Reading a Minibinder's Interface on a Streptomyces DUF4333 Domain-Containing Protein

The surface covered here belongs to a DUF4333 domain-containing protein from Streptomyces. It combines the side of a helix, the exposed edge of a strand, and a nearby loop that carries a tryptophan. The helix offers both greasy and charged side chains, the strand edge offers free backbone groups, and the tryptophan offers a broad aromatic face. The binder is a minibinder of 92 residues.

Target sequence: MLEADASPAAGAAFSEQLEYELRGRTLKMAGAPGATTATCPDGLESSKGTTTTCSVTYDGLKVEWTVRIGDNAAWSDQYVQYEATPNSGILTRDGVARLLYGNYSTMDYALCNDIPAAALVPLNTESKYRCEIVFPGKQPTGYASPVRATEAGPRAA

Starting binder sequence: NEEIEEYLFIIKERLREEGREREPVRLREVLEDEEEFKEFSKIIRKLIEELKGSDLIKLTDKDGDDYFFGIDKDGDIWVIEDPSPTKGFLPK

The predicted pose of the binder on its target:
């Protein structure tokens, strides 16, 4: 599980809570550990209908998150629902490796085109990065499938 | 923790059976067995108490699915499976 470091203190301002949350979501998207920062507007209100944009960096790559605040949680008026949508995806070499070994635990290796340590890519669509899975005792066939970034982490195809 | 995993599995299956995925429900409604409800309630209350003034915890099952548990003002425990990768809950 990927979590941002330095969780906010109890009673921290709503903007600090949101900043921490978005760092965690950006790490989940990247699928690998990395240094994150986040900045939301100061004095952000937690009232229903509030919309804001926060800037998050992952290892120097910048993603903007649009956040909309919704209703109170069904069980507590001390919590609010929110929806957060990033303007870009992130693919990482390590995140793709973790995805592929998780999907194909018996694979020998993957052959990918040159995936950088981290890259901004279009979200929820095929990226330019492709990988072929090679199993023990087999030879590469040359057939590689794209990977894509999603809010929940990298996915094959 | 394998015991927690078993309770999360029971909760997931019950929510699917009732068509109540991703909506908040009371823990009593998805753990109908009295012993299971009592035991898991103790676990949840202990975990929440350890979080210093929180009334919400998140547990993640082995499949990576997140579950939020909260205690309302009447002391009832609620559970919700994470509604989506773009949504969540924050303290006000």

Three stretches of the starting binder do most of the work. Its last strand runs along the target's strand edge, where the backbones of Gly88 and Leu90 hydrogen-bond with the target's Tyr82 and Val80. Leu90 also reaches the target's helix, touching Phe14, Gln17, Leu18 and Glu21. Further back, the binder's Leu56, Asp72, Trp78, Ile80 and Phe89 gather around the target's Trp75. All structures and binding outcomes described here are computed predictions; nothing has been measured.

The first variant carries Pro24Gln, in a binder loop beside the target's Ala74. The substitution is predicted to make the binder bind the target better. Pro24 only touches Ala74, while Gln24 lies against both Ala73 and Ala74, and its side chain hydrogen-bonds to the backbone of Ala74. A polar side chain in place of proline plausibly helps by adding that bond. Gln24 is carried forward into the parent sequence.

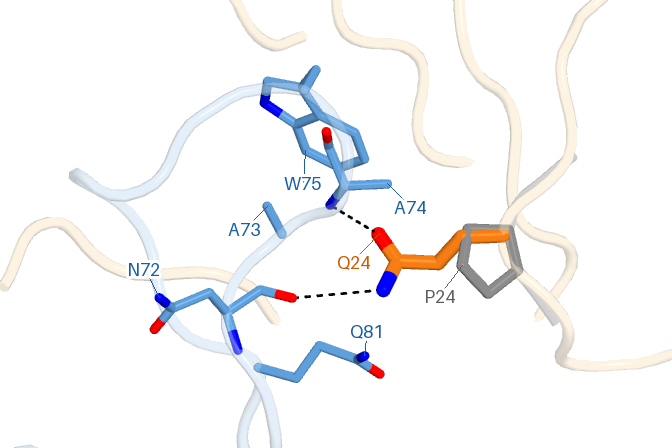
Pro24Gln near the target's Ala73, Ala74 and Trp75, with the old side chain in gray, the new one in orange and the target's residues in blue. Only one of the repeated predictions is pictured each time, with dashes for its possible hydrogen bonds; the text follows the consensus of the predictions, so the two can differ.

The next variant joins Gly88Trp + Phe89Asn, neighbors on the last strand. The interface is predicted to be far less stable than the parent's. Trp88 gains contact with the target's Glu21 and Tyr82 and keeps the backbone pairing with Tyr82. Asn89 still touches Ala73 and Trp75, but trades Gln81 for Tyr79. Meanwhile the backbone hydrogen bonds from Pro85 to Arg25 and between Thr86 and Ala84 disappear. One possible reason is the bulk of tryptophan where there was no side chain, though the loss of aromatic Phe89 may matter as well. The parent sequence stays as it was.

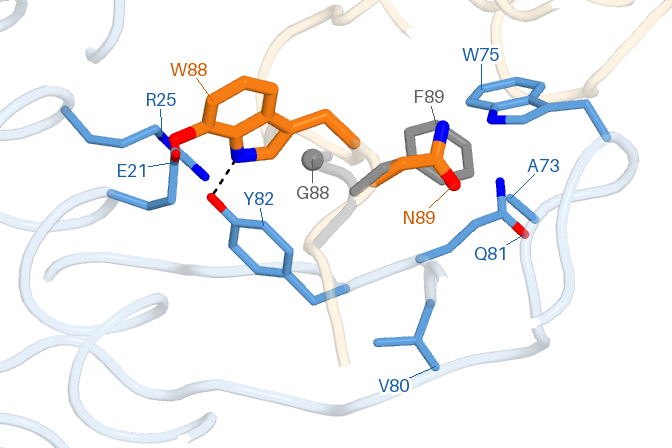
Gly88Trp and Phe89Asn near the target's Glu21, Trp75, Gln81 and Tyr82.

Gly88Arg tests the same glycine alone. It is likely, relative to the parent sequence, strongly detrimental to binding the target. Arg88 does form a salt bridge with the target's Glu21 and retains the backbone pairing with Tyr82, but it also sits close to Arg25 and Lys28, which share its positive charge. The backbone bonds of Thr86 to Ala84 and Lys87 to Arg25 are lost. Bulk and charge repulsion together may outweigh the new salt bridge. The substitution is dropped.

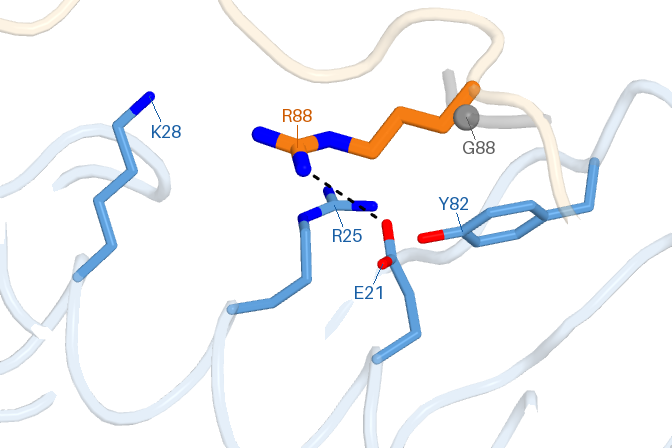
Gly88Arg near the target's Glu21, Arg25, Lys28 and Tyr82.

Leu56Ile + Pro91Arg comes next, pairing a residue beneath the target's Trp75 with one near the end of the last strand. Relative to the parent sequence, predicted binding persists essentially unchanged. Ile56 keeps Leu56's contacts with Trp75 and Tyr79, as might be expected from a side chain of similar size and greasiness. Arg91 gives up Pro91's packing on Gln17 but gains a backbone hydrogen bond to it, plus side-chain hydrogen bonds to Gln78 and Tyr79. Those extra bonds bring no visible gain, and the contacts don't say why. The parent sequence is kept.

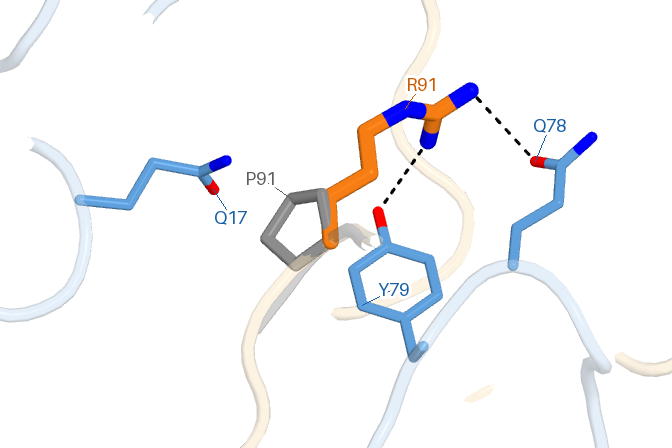
Pro91Arg near the target's Gln17, Gln78 and Tyr79.

Asp55Ser + Gly88Ser changes a loop residue and returns to the strand glycine. The pair is predicted to make the binder bind the target worse. Asp55 hydrogen-bonds to the target's Tyr79, whereas Ser55 has only slight contact with the area. Ser88 keeps the backbone pairing with Tyr82 and adds a little packing there. Elsewhere, the salt bridge between the binder's Asp66 and the target's Lys28 goes. The shorter Ser55 may be missing a useful bond, but the two substitutions can't be separated here. Neither is retained.

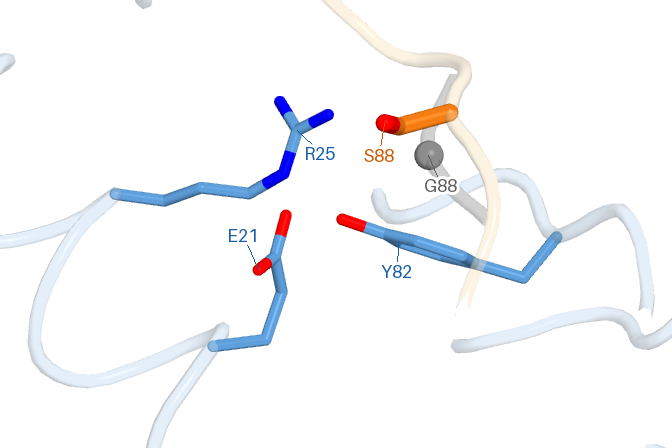
Gly88Ser near the target's Glu21, Arg25 and Tyr82.

Trp78Ile alters a strand residue that faces the target's Trp75. The resulting interface is expected to be far less stable than the parent's. Trp78 lies against both Ala74 and Trp75; Ile78 reaches only Ala74. Asp72 also loses its contact with Trp75, and Leu56 its contact with Tyr79. Isoleucine is greasy but smaller and not aromatic, so it probably can't cover the target's tryptophan as well. The parent sequence keeps Trp78.

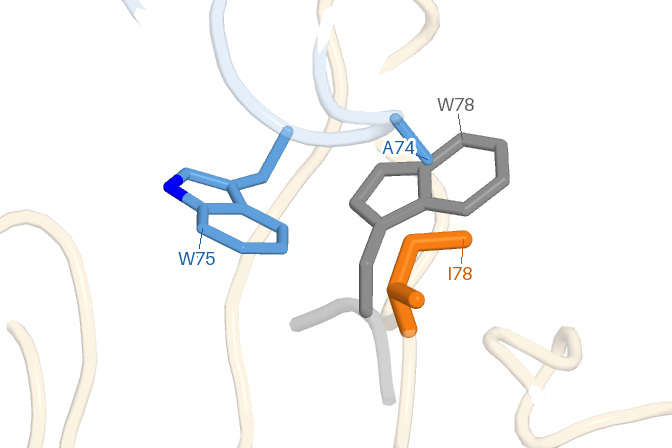
Trp78Ile near the target's Ala74 and Trp75.

Gly70Ala + Lys87Ile combines a small addition near Trp75 with a charged-to-greasy change on the last strand. Together they are likely, relative to the parent sequence, highly beneficial for binding the target. Ala70 now packs on Trp75, which Gly70 hardly contacts. Ile87 surrenders Lys87's salt bridge with the target's Glu83, touches Gln81 instead, and keeps the backbone hydrogen bond to Arg25. More nonpolar contact may be worth more than the lost salt bridge, but no variant divides the credit. Both substitutions enter the parent sequence.

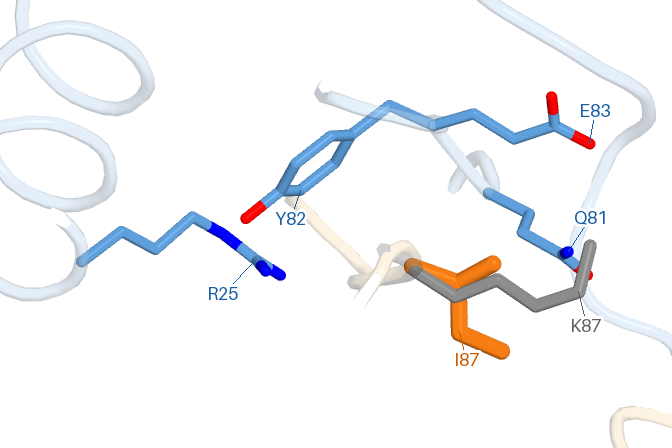
Lys87Ile near the target's Arg25, Gln81, Tyr82 and Glu83.

Thr60Glu + Pro91Arg brings Arg91 back with a new partner, on the strand facing Lys28. Relative to the parent sequence, predicted binding improves. Thr60 has little contact with the target's Lys28, while Glu60 packs on it and forms a salt bridge, a natural match of opposite charges. Arg91 makes a backbone hydrogen bond to Gln17 and a side-chain one to Tyr79. The earlier, neutral result for Arg91 in other company hints that Glu60 matters more, without proving it. Both are carried forward.

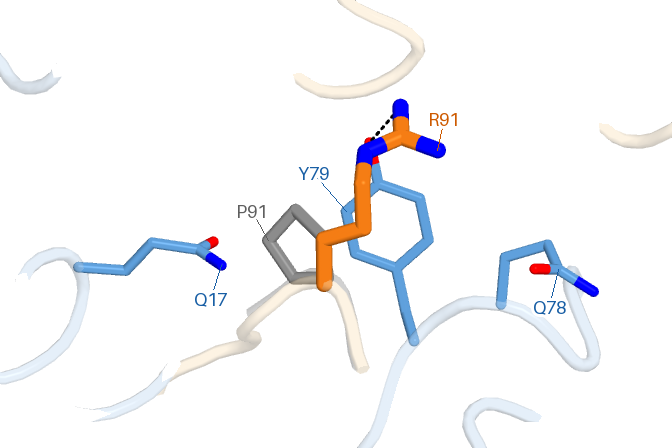
Pro91Arg near the target's Gln17, Gln78 and Tyr79, shown in the variant that also carries Thr60Glu.

Gly88Leu puts a greasy side chain at the strand glycine. It is predicted to make the binder bind the target much worse. Leu88 touches the target's Arg25 and Tyr82 and keeps the backbone pairing with Tyr82, yet Arg22 loses its salt bridge with Glu83 and Glu60 its packing on Lys28. The local contacts look adequate, so the likeliest reason is simply that a side chain of this size is poorly accommodated here. Gly88 stays.

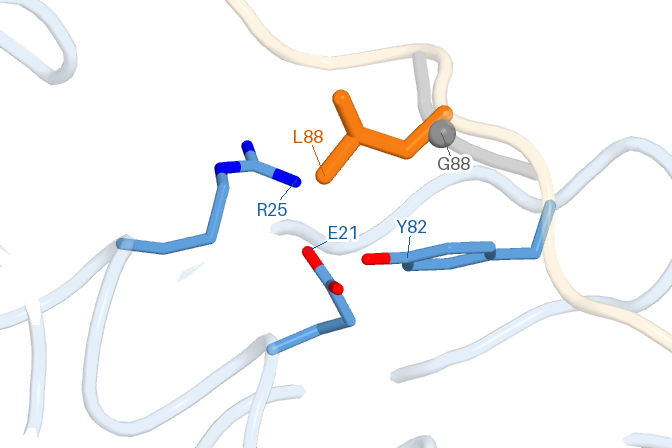
Gly88Leu near the target's Arg25 and Tyr82.

Glu60Arg + Pro85Ile reverses a charge and changes a loop proline. The interface is predicted to be less stable than the parent's. Arg60 loses the salt bridge and sits near Lys28 with the same positive charge. Ile85 preserves Pro85's backbone hydrogen bond to Arg25 and its packing on Glu151 and Ala152. Repulsion at Lys28 is the more visible problem, although the pair was tested only together. The parent sequence is unchanged.

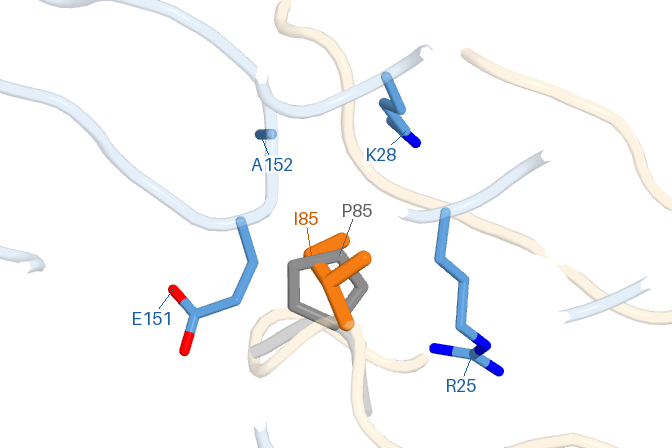
Pro85Ile near the target's Arg25, Lys28, Glu151 and Ala152.

Ile87Glu makes position 87 charged again, this time negatively. It is likely, relative to the parent sequence, detrimental to binding the target. Glu87 keeps the backbone hydrogen bond to Arg25 and its side chain hydrogen-bonds to Gln81. Yet the salt bridge from Arg22 to Glu83 and the hydrogen bond from Gln24 to Gln81 are gone. Exchanging a nonpolar side chain for a charged one may cost more than the new bond returns. Ile87 remains.

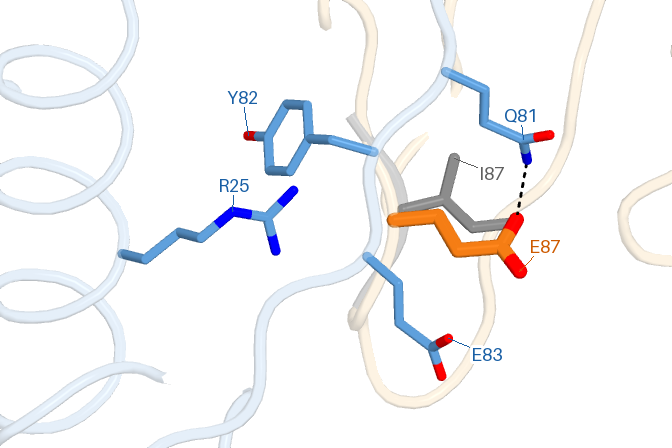
Ile87Glu near the target's Arg25, Gln81, Tyr82 and Glu83.

Thr86Ser + Leu90Phe touches two residues of the final stretch. Relative to the parent sequence, predicted binding deteriorates. Ser86 keeps the backbone pairing with Ala84, and Phe90 keeps its own with Val80. Phe90 still packs on Phe14, Gln17 and Tyr82 and adds Ile69, but loses Leu18 and Glu21. The larger aromatic ring may fit the helix less well than leucine, though Ser86 can't be excluded as a contributor. Neither change is adopted.

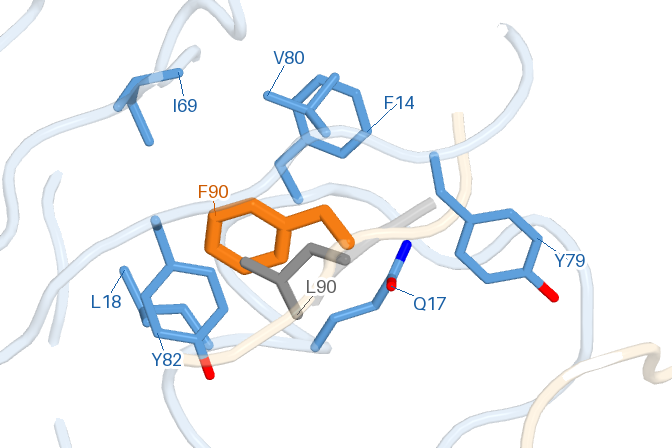
Leu90Phe near the target's Phe14, Gln17, Leu18, Ile69 and Tyr82.

Arg91Tyr exchanges a charged side chain for an aromatic one near the strand's end. The binder is predicted to bind the target no differently. Tyr91 loses the side-chain hydrogen bond to Tyr79 but packs on both Gln78 and Tyr79, and the backbone hydrogen bond to Gln17 persists. The added packing may balance the lost bond. Arg91 stays in the parent sequence.

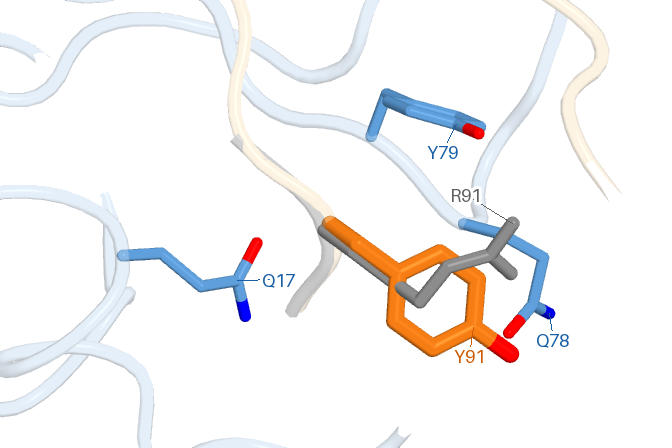
Arg91Tyr near the target's Gln17, Gln78 and Tyr79.

Arg91His puts a smaller ring at the same position. The interface is predicted to be about as stable as before. His91 shows the same pattern as tyrosine: packing on Gln78 and Tyr79, no side-chain hydrogen bond to Tyr79, and an intact backbone bond to Gln17. That shared backbone bond may be part of why the side chain matters so little. Arg91 is again kept.

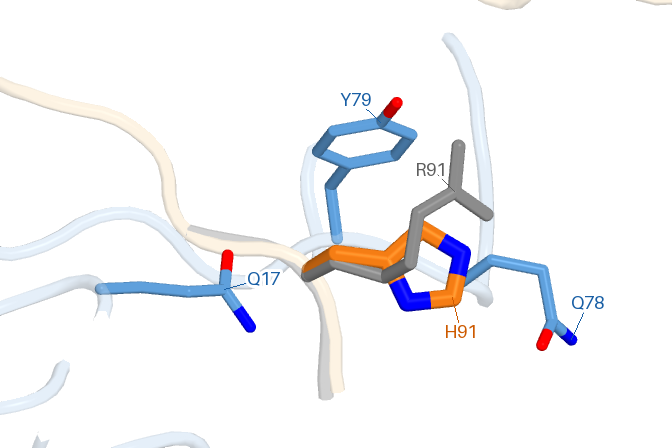
Arg91His near the target's Gln17, Gln78 and Tyr79.

Leu56Ala + Gly64Ile shrinks one side chain and enlarges another. The pair is likely, relative to the parent sequence, severely detrimental to binding the target. Ala56 no longer reaches Trp75, plausibly because it is too small. Ile64 loses the backbone hydrogen bond that Gly64 makes to Lys28, and nearby Asp63 loses its own to Arg155. Either change could be responsible. The parent sequence keeps Leu56 and Gly64.

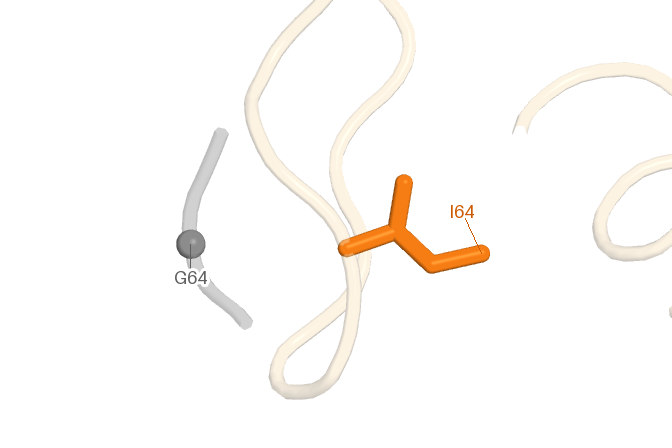
Gly64Ile in close-up, with no target residue near enough to be drawn.

Pro85Val revisits the loop proline alone. Relative to the parent sequence, predicted binding holds steady. Val85 maintains the backbone hydrogen bond to Arg25 and the contacts with Glu151 and Ala152, and adds one with Lys28. One modest nonpolar side chain appears to stand in for another. Pro85 stays.

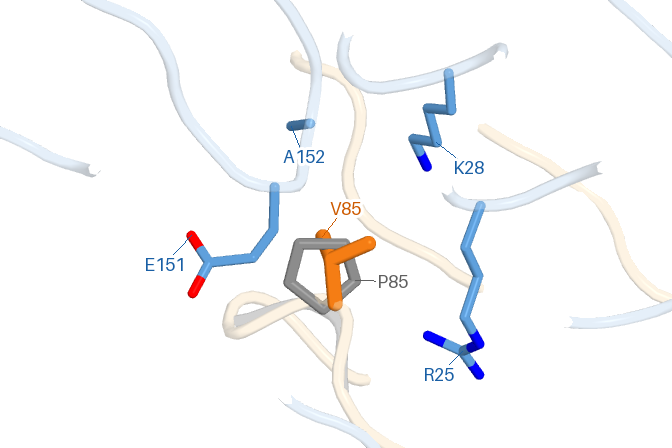
Pro85Val near the target's Arg25, Lys28, Glu151 and Ala152.

Ala70Ile + Lys92Leu enlarges the residue by Trp75 and removes the charge at the binder's C-terminus. The two are predicted to make the binder bind the target worse. Ile70 still packs on Trp75. Leu92 gains Phe14 and keeps the backbone pairing with Gln78, but loses Lys92's hydrogen bond to Asn72 and its contact with Tyr79. Gln24 also lets go of Ala74. A nonpolar leucine can't replace the lost side-chain bond, though Ile70 may share the blame. Neither is carried forward.

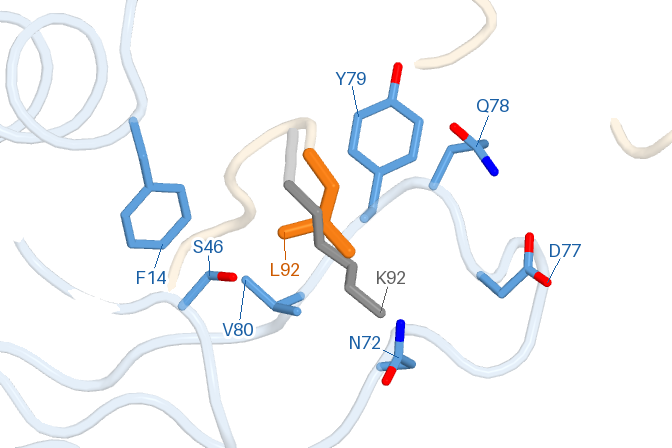
Lys92Leu near the target's Phe14, Asn72, Gln78, Tyr79 and Val80.

Arg22Gln + Thr86Ile removes a charge and adds a greasy side chain. The interface is predicted to be about as stable as the parent's. Gln22 has no steady contact with the target, so the salt bridge from Arg22 to Glu83 is lost. Ile86 adds packing on Glu83 and Thr85 while keeping the backbone pairing with Ala84. The new packing may offset the missing salt bridge. The parent sequence stands.

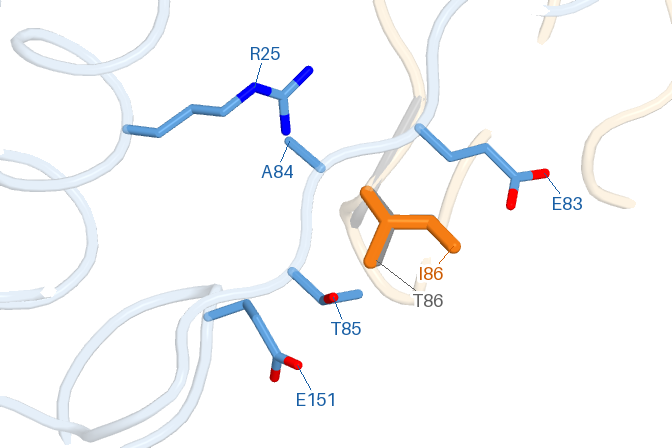
Thr86Ile near the target's Glu83, Ala84, Thr85 and Glu151.

The best design overall is therefore the parent sequence reached with Thr60Glu + Pro91Arg. It differs from the start by Pro24Gln, Thr60Glu, Gly70Ala, Lys87Ile and Pro91Arg, and is predicted to bind far better than the starting binder.

Final binder sequence: NEEIEEYLFIIKERLREEGREREQVRLREVLEDEEEFKEFSKIIRKLIEELKGSDLIKLEDKDGDDYFFAIDKDGDIWVIEDPSPTIGFLRK

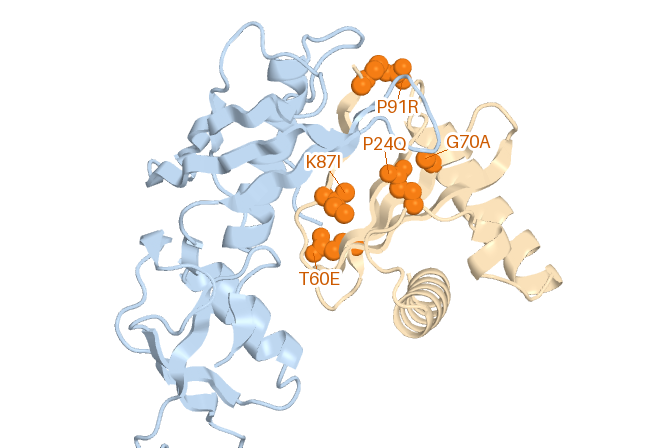
The whole final complex, with the target in pale blue, the binder in pale orange and the side chains that differ from the start as orange spheres.

What does this target want from a binder? Around its Trp75, the predictions favor broad nonpolar cover: tryptophan at binder position 78, and leucine at 56, where isoleucine looks tolerable and alanine looks risky. Alanine at 70 is the favored choice, though it was never tested alone. Along the strand edge, they favor glycine at 88. Every side chain tried there scored worse despite keeping the backbone pairing, with serine the least certain case because it came with another change. Isoleucine suits 87 better than glutamate, and leucine at 90 seems to suit the helix better than phenylalanine.

Polar groups pay off at particular spots. Glutamine at 24 can bond to the backbone of Ala74, glutamate at 60 matches the positive charge of Lys28, and lysine at 92 reaches Asn72, with the last two judged only from paired changes. Positions 85 and 91 are more forgiving: valine can replace proline at 85, and arginine, tyrosine and histidine look interchangeable at 91. The predictions advise against filling the space at Gly88, trimming the cover over Trp75, or placing positive charge beside Arg25 and Lys28. They also suggest that a new contact, even a salt bridge, is no guarantee of a better binder.